# Fitting a minibinder to a PaaI family thioesterase

This site on a PaaI family thioesterase from Alphaproteobacteria posed a problem of mixed chemistry. Exposed strands offered nonpolar side chains and backbone hydrogen-bonding groups, while charged residues lay all around. A binder had to cover the greasy surface without stranding polar groups away from water.

Target sequence: MTNEEFVDLLNRHPQPCATTLGQTLITVDQEAGRALSTFVAKPEFCHSKIIVQGGFLTGMVDTVMTQALFAIMGLDFVVPTLELKVSFLAPANPGILRGEGEVLRHGKHIAFLEGTLFNEGGAKLVRASATVRIFPKPPRN

Starting binder, a 79-residue minibinder: SQFFNLKHIMRILRRVAANLVELVAARKGVSEEEMARKGKRILKGIRRRMKKAEAENGKFRMSDRQLIAALLEEKRALN

Here is the predicted structure of the unmutated complex.
């Protein structure tokens, strides 16, 4: 499967949370384990007039990090997050945000991921790291 | 940076427009159908410009950086 075909597949079948976050996958690198996505930060995500709550930014960066892992491993896995550390570097406002995810290292059972969110102007809003567990998908009945 | 062909770029722009139409229609108090029609006109204009460039230069390519810039332009036009 080409990188472009992988992007098209994921965008045609988004997770419900990706729809909520206004997520669009832009590119992947299946060899390097990288993903680039955009998100739409809605006014409803704000805890004040114009400041997006950190929890929504956390969901965005977690999503793009996980997509980087799916890019390198494929989609026949369930990859629950075991630990997620998020640093909030600057306030975020409603608008289009950009996320970059990367697999630092993965084995059969565990992966280590990193991610960054940027505002429209290219300023860093979030830096995150994650440890995820890797399971084969269970068969459907 | 990766480079993309016109077909792939237009799929991305269409999806981002769909995500934005819902939000912008609610904010402006107009129907989603009306805003979706505006979005389609914007995308048709973008595609026309890019097809013209492709015809003049043989092959159209756009980096991921240029694609992000086009997405921001699309957002501004919907407002």
């Amino acid at each position: 499967m080409t990188n472009e075909e992988f992007v098209d597949l994921l965008n045609r079948h988004p997770q419900p949370c990706a729809t909520t976050l206004g997520q669009t996958l832009i590119t992947v690198d299946q060899e390097a384990g990288r993903a680039l996505s955009t998100f739409v930060a809605k006014p409803e995500f704000c805890h004040s007039k114009i400041i997006v709550q950190g929890g929504f930014l956390t969901g965005m960066v977690d999503t793009v990090m996980t997509q980087a892992l799916f890019a390198i491993m494929g989609l026949d896995f369930v990859v629950p997050t075991l630990e997620l550390k998020v640093s909030f570097l600057a306030p975020a406002n409603p608008g289009i945000l950009r996320g970059e995810g990367e697999v630092l290292r993965h084995g059969k059972h565990i992966a280590f991921l990193e991610g960054t969110l940027f505002n429209e102007g290219g300023a860093k809003l979030v830096r995150a790291s994650a440890t995820v567990r890797i399971f084969p998908k269970p068969p459907r009945n | 940076s990766q480079f993309f062909n016109l077909k792939h770029i237009m799929r991305i722009l269409r999806r981002v427009a769909a995500n934005l139409v819902e939000l912008v229609a609610a904010r402006k108090g107009v129907s989603e159908e009306e805003m979706a029609r505006k979005g389609k006109r914007i995308l048709k204009g973008i595609r026309r410009r890019m097809k013209k460039a492709e015809a003049e230069n043989g092959k159209f390519r756009m980096s991921d950086r240029q694609l992000i810039a086009a997405l921001l332009e699309e957002k501004r036009a919907l407002n």

All structures and binding effects here are model predictions, not experimental findings. Each round applied one or more swaps to the parent sequence, the best binder up to that point.

## Round 1: F3Y and L71N

The binder's loop residue F3 grazed target E4, while L71, on helix 3, brushed target I26, T38 and I96. With both swaps, the binder likely ranked far below its parent. No reliable pose emerged. Asparagine may have been too polar for that largely nonpolar patch, though F3Y could have contributed.

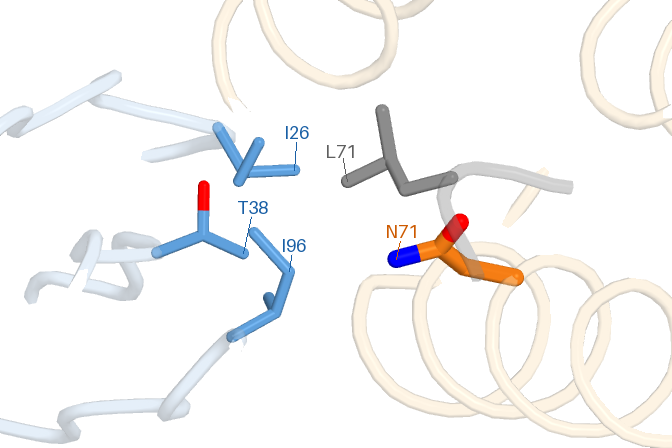
L71N near target I26, T38 and I96, with the old side chain gray, the new one orange and target residues blue. Here and below, any dashes link polar atoms that lie close in one sampled model; the discussion ignores those that don't recur across predictions.

## Round 2: A26Q

A26, on the binder's helix 1, had no lasting contact with the target. The prediction for A26Q was sharply reduced binding. The model could not place the binder with confidence, a result the contacts did not explain.

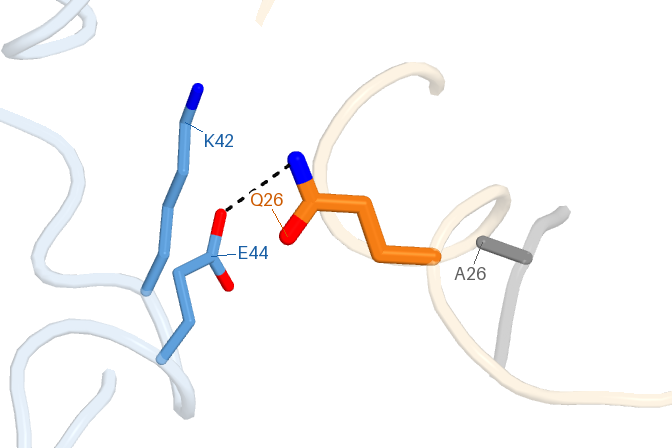
A26Q with target K42 and E44.

## Round 3: H8L

Binder H8, on helix 1, rested against E4 and V7 of a target helix. Once leucine was introduced, the predicted binding became much weaker. The pose was uncertain, perhaps because leucine lacked histidine's flat ring and hydrogen-bonding ability.

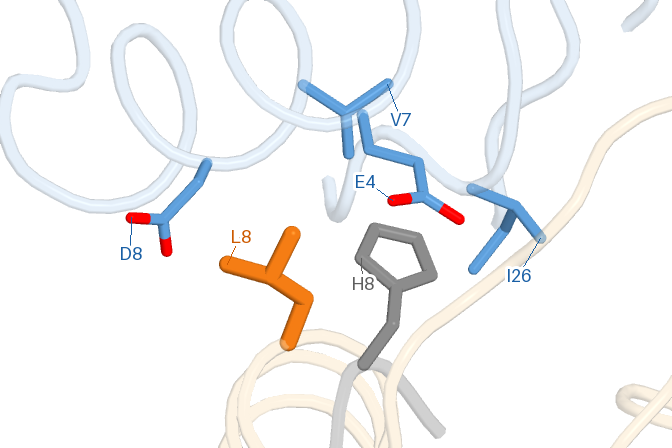
H8L with target E4, V7, D8 and I26.

## Round 4: Q2R

The binder's loop residue Q2 hydrogen-bonded to the backbone of target V28. With Q2R, the binder was predicted to fall well below the parent sequence. No dependable complex formed, possibly because the longer, charged arginine could not reproduce that bond.

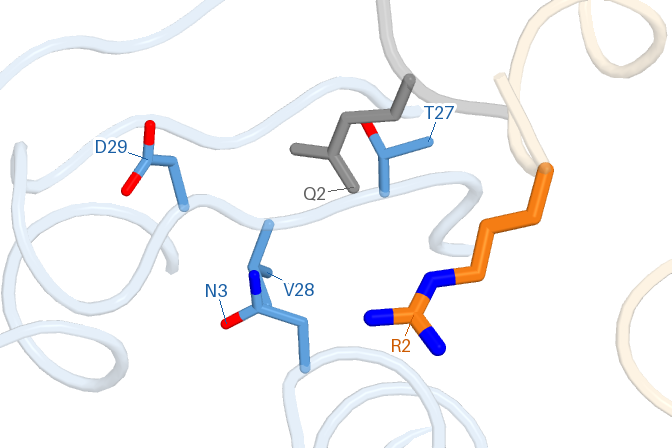
Q2R laid onto the parent's pose, with target N3, T27, V28 and D29.

## Round 5: H8Y

Binder H8, lying against target E4 and V7, became tyrosine. The predicted effect was enhanced binding, and this variant became the parent sequence. Y8 kept those contacts, reached target D8 and hydrogen-bonded to the backbone of target I26. Its ring probably supplied packing while its hydroxyl reached the strand.

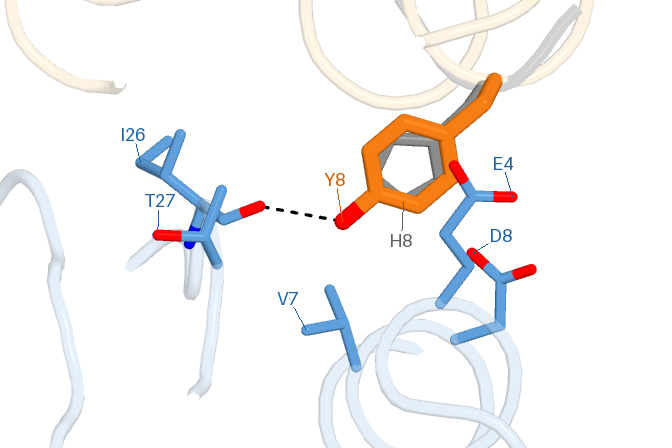
H8Y with target E4, V7, D8 and I26.

## Round 6: R27I

R27, on the binder's helix 1, only skimmed target P94. Once isoleucine replaced it, the binder became far weaker in the model. Its placement was unresolved, which the loss of so slight a contact hardly explained.

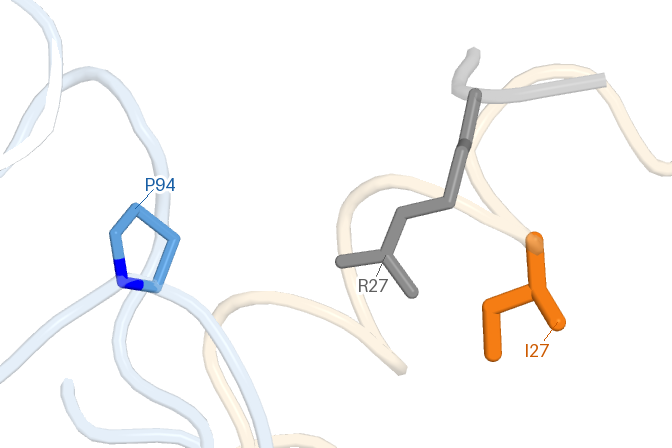
R27I laid onto the parent's pose, with target P94.

## Round 7: N19W, L71Y and L72R

On helix 1, binder N19 hydrogen-bonded to target T24 and the backbone of G22 and Q23. On helix 3, L71 grazed target I26 and L72 leaned on target E120. With all three swaps, the binder likely ranked far beneath its parent. No convincing pose remained. The bulky rings may have crowded the interface, but no swap was tested alone.

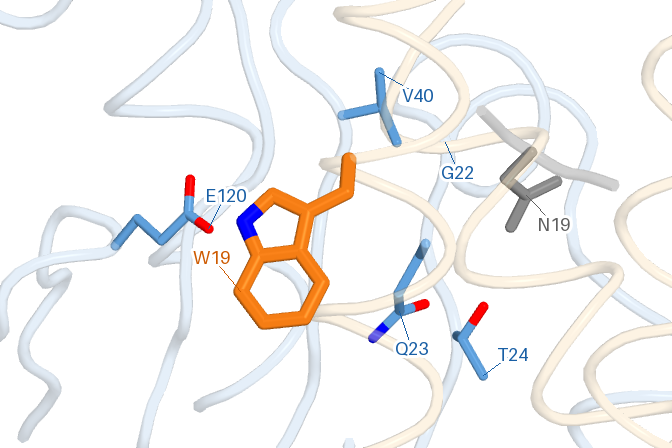
N19W laid onto the parent's pose, with target G22, Q23, T24 and V40.

## Round 8: Y8Q and L23E

Binder Y8 linked the target's helix to its I26 backbone, and L23, on helix 1, sat against target P43. Together, these swaps were predicted to reduce binding. Q8 retained only target E4, while E23 lay against target V40. Losing tyrosine's hydrogen bond or setting a charge on nonpolar surface could each have been costly.

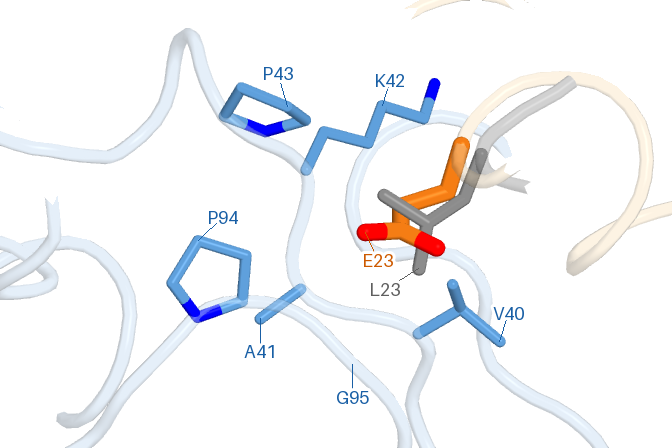
L23E with target V40, K42 and P43.

## Round 9: R15T, E22K and L23Y

Along the binder's helix 1, R15 hydrogen-bonded to the backbone of target N11 and Q23, E22 sat near the like-charged target E44, and L23 touched target P43. Once these swaps were introduced, modelled binding weakened. T15 still packed but lost the hydrogen bonds, and K22 found no steady partner. Y23 spread over target V40, K42 and P43, while binder L20 lost V40. Threonine's short reach was one plausible cause.

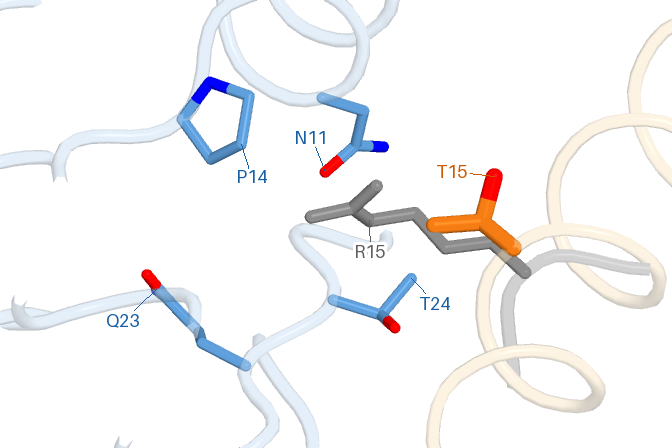
R15T with target N11, P14, Q23 and T24.

## Round 10: Y8K

Binder Y8 packed against target E4, V7 and D8 and bonded to the I26 backbone. With Y8K, the binder likely ranked far below the parent sequence. The model settled on no trustworthy pose. Despite the nearby target acids, a flexible positive chain apparently could not replace the ring.

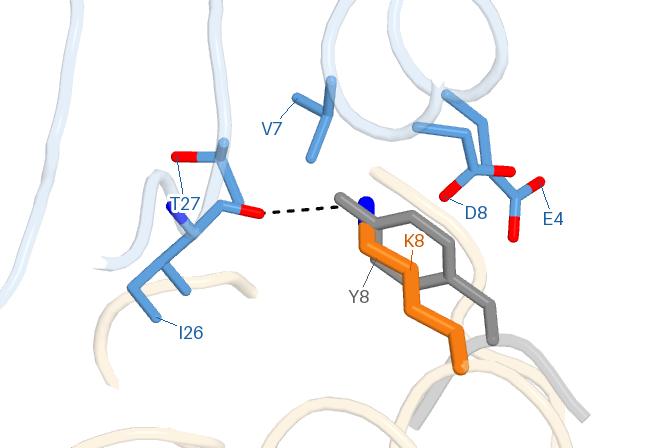
Y8K with target E4, V7, D8 and I26.

## Round 11: Y8K, L20Q and L72M

Besides the Y8 contacts, these swaps involved binder L20, on helix 1 against target V40, and L72, against target E120. The prediction was greatly reduced binding. Docking was again uncertain. Y8K alone had done as much, so little could be learned about the other swaps.

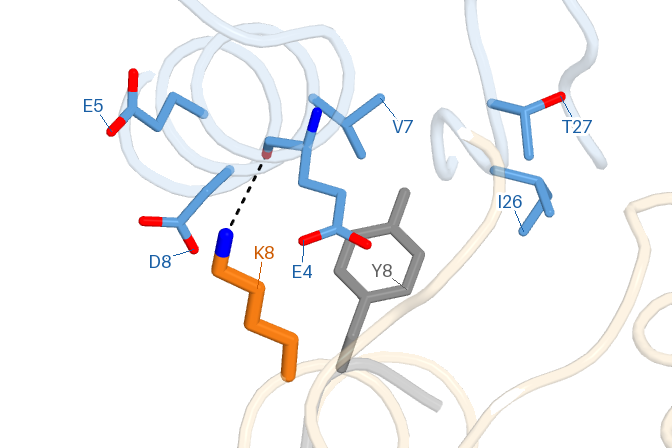
Y8K with target E4, E5, V7, D8 and I26.

## Round 12: N5G and A77Q

The binder's loop residue N5 lightly touched target E4, and A77, on helix 3, had no steady partner. Once both swaps were introduced, predicted binding became tighter, and both were carried forward. Neither new residue held the target. Elsewhere, binder E22 gained a salt bridge to target K42, L23 reached target V40 and I68 reached target I26. Binder R11 also no longer sat near the like-charged target R12. The benefit was probably indirect, and neither swap could be credited alone.

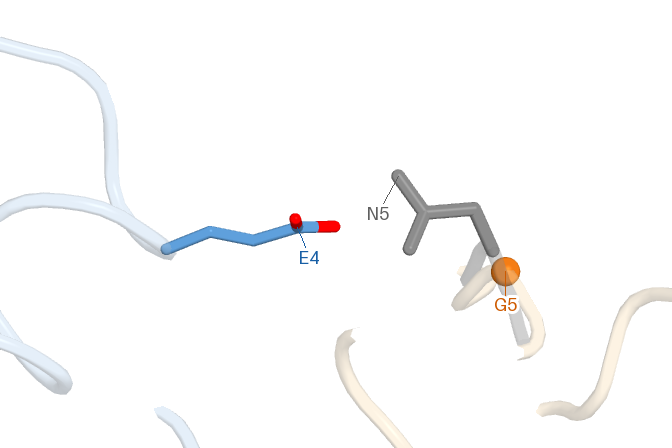
N5G with target E4.

## Round 13: L71I

Binder L71 now rested on target T38. With L71I, the binder likely ranked above its parent, which it replaced. I71 contacted both I26 and T38 on the target's strands, and binder R15 gained a hydrogen bond to target N11. Branching closer to the backbone may have fitted this patch better while keeping it nonpolar.

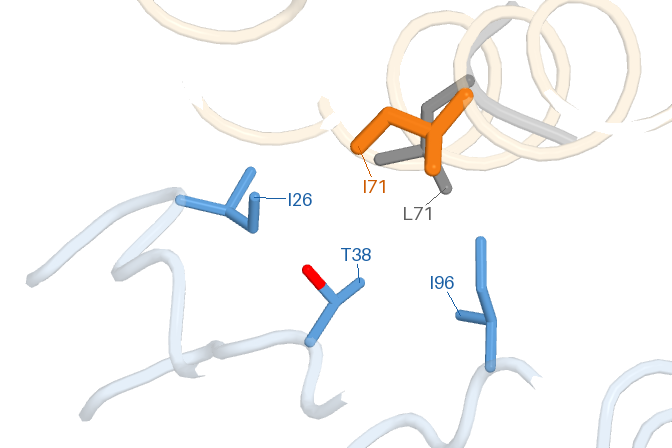
L71I with target I26, T38 and I96.

## Round 14: A26Q

Binder A26 still lacked a steady target contact. This time A26Q was predicted to leave binding about the same, and the parent sequence stayed. Q26 only brushed target P43 and E44. The contrast with round 2 suggested that this swap's effect depended on the surrounding sequence.

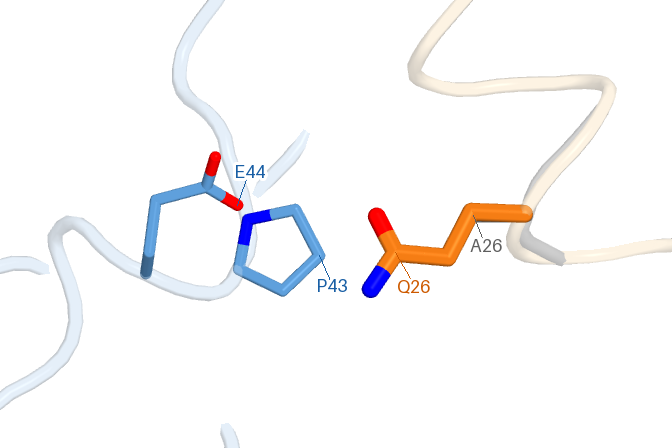
A26Q with target P43 and E44.

## Round 15: N19R, A26Q and D64E

Binder N19 hydrogen-bonded to target G22, Q23 and T24, A26 remained free of the target, and D64, on helix 3, touched target L36. Once all three swaps were introduced, the binder became tighter in the model and took over as parent.

R19 kept its packing on G22 and its bond to the Q23 backbone, and Q26 stayed peripheral. The longer E64 added a hydrogen bond to target T27. Binder R15 traded some hydrogen bonds for a salt bridge to target D8. Since A26Q alone had been neutral, the gain probably involved N19R, D64E or both.

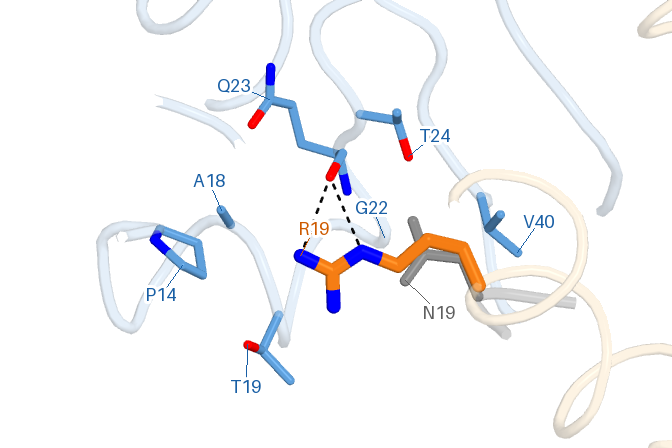
N19R with target G22, Q23, T24 and V40.

## Round 16: Y8L and E22P

Binder Y8 held target E4, V7 and the I26 backbone, while E22 paired with target K42. With these swaps, the binder was expected to rank far below the parent sequence. L8 touched only E4, and P22 lost the salt bridge. Both losses probably mattered, and proline may also have strained helix 1.

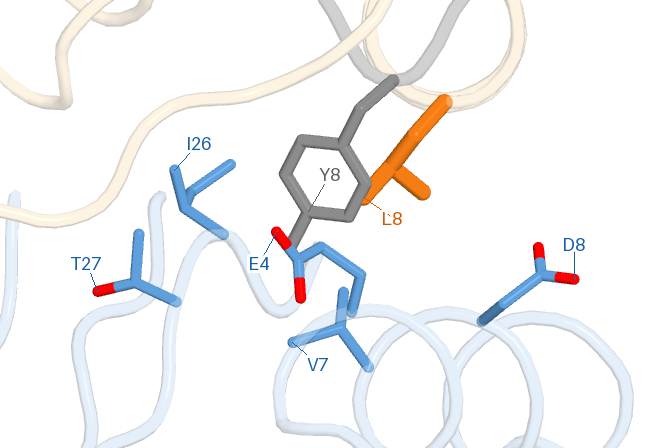
Y8L with target E4, V7, D8 and I26.

## What the target wants from a binder

The best design came from round 15, carrying N5G, H8Y, N19R, A26Q, D64E, L71I and A77Q. Its predicted binding was far better than the starting binder's, with a confidently modelled interface.

Final binder: SQFFGLKYIMRILRRVAARLVELVAQRKGVSEEEMARKGKRILKGIRRRMKKAEAENGKFRMSERQLIAAILEEKRQLN

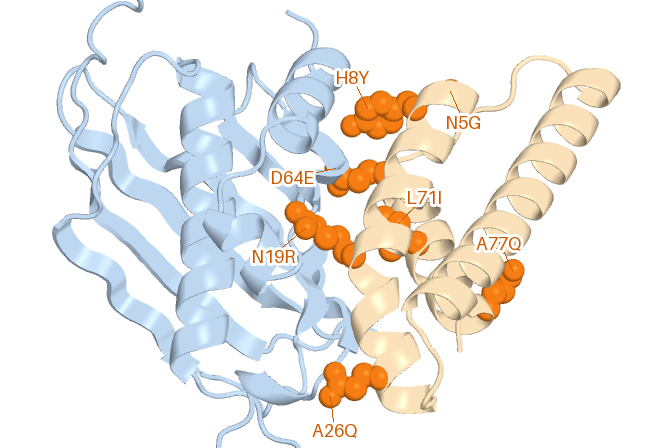
The whole final complex, with the target pale blue, the binder pale orange and side chains changed from the start as orange spheres.

The predictions favored tyrosine at binder position 8, packing on the target's helix while bonding to its I26 backbone. They also favored nonpolar cover for the strands, with isoleucine at position 71 over target I26 and T38. Binder I12 and L67 shared I26, while L20 and L23 covered target V40.

Around this core, the preferred design used polar side chains with reach, though most were never tested singly. Binder Q2 and R19 bonded to the target's backbone, and E64 to its T27. Salt bridges joined binder R11 and R15 to target D8, binder E22 to target K42, and binder K75 to target E120.

The predictions argued against leucine or lysine at binder position 8, arginine at 2 and isoleucine at 27. More tentatively, since these swaps came in groups, they discouraged shortening R15, putting proline in helix 1, and placing polar or bulky aromatic residues at 23 or 71.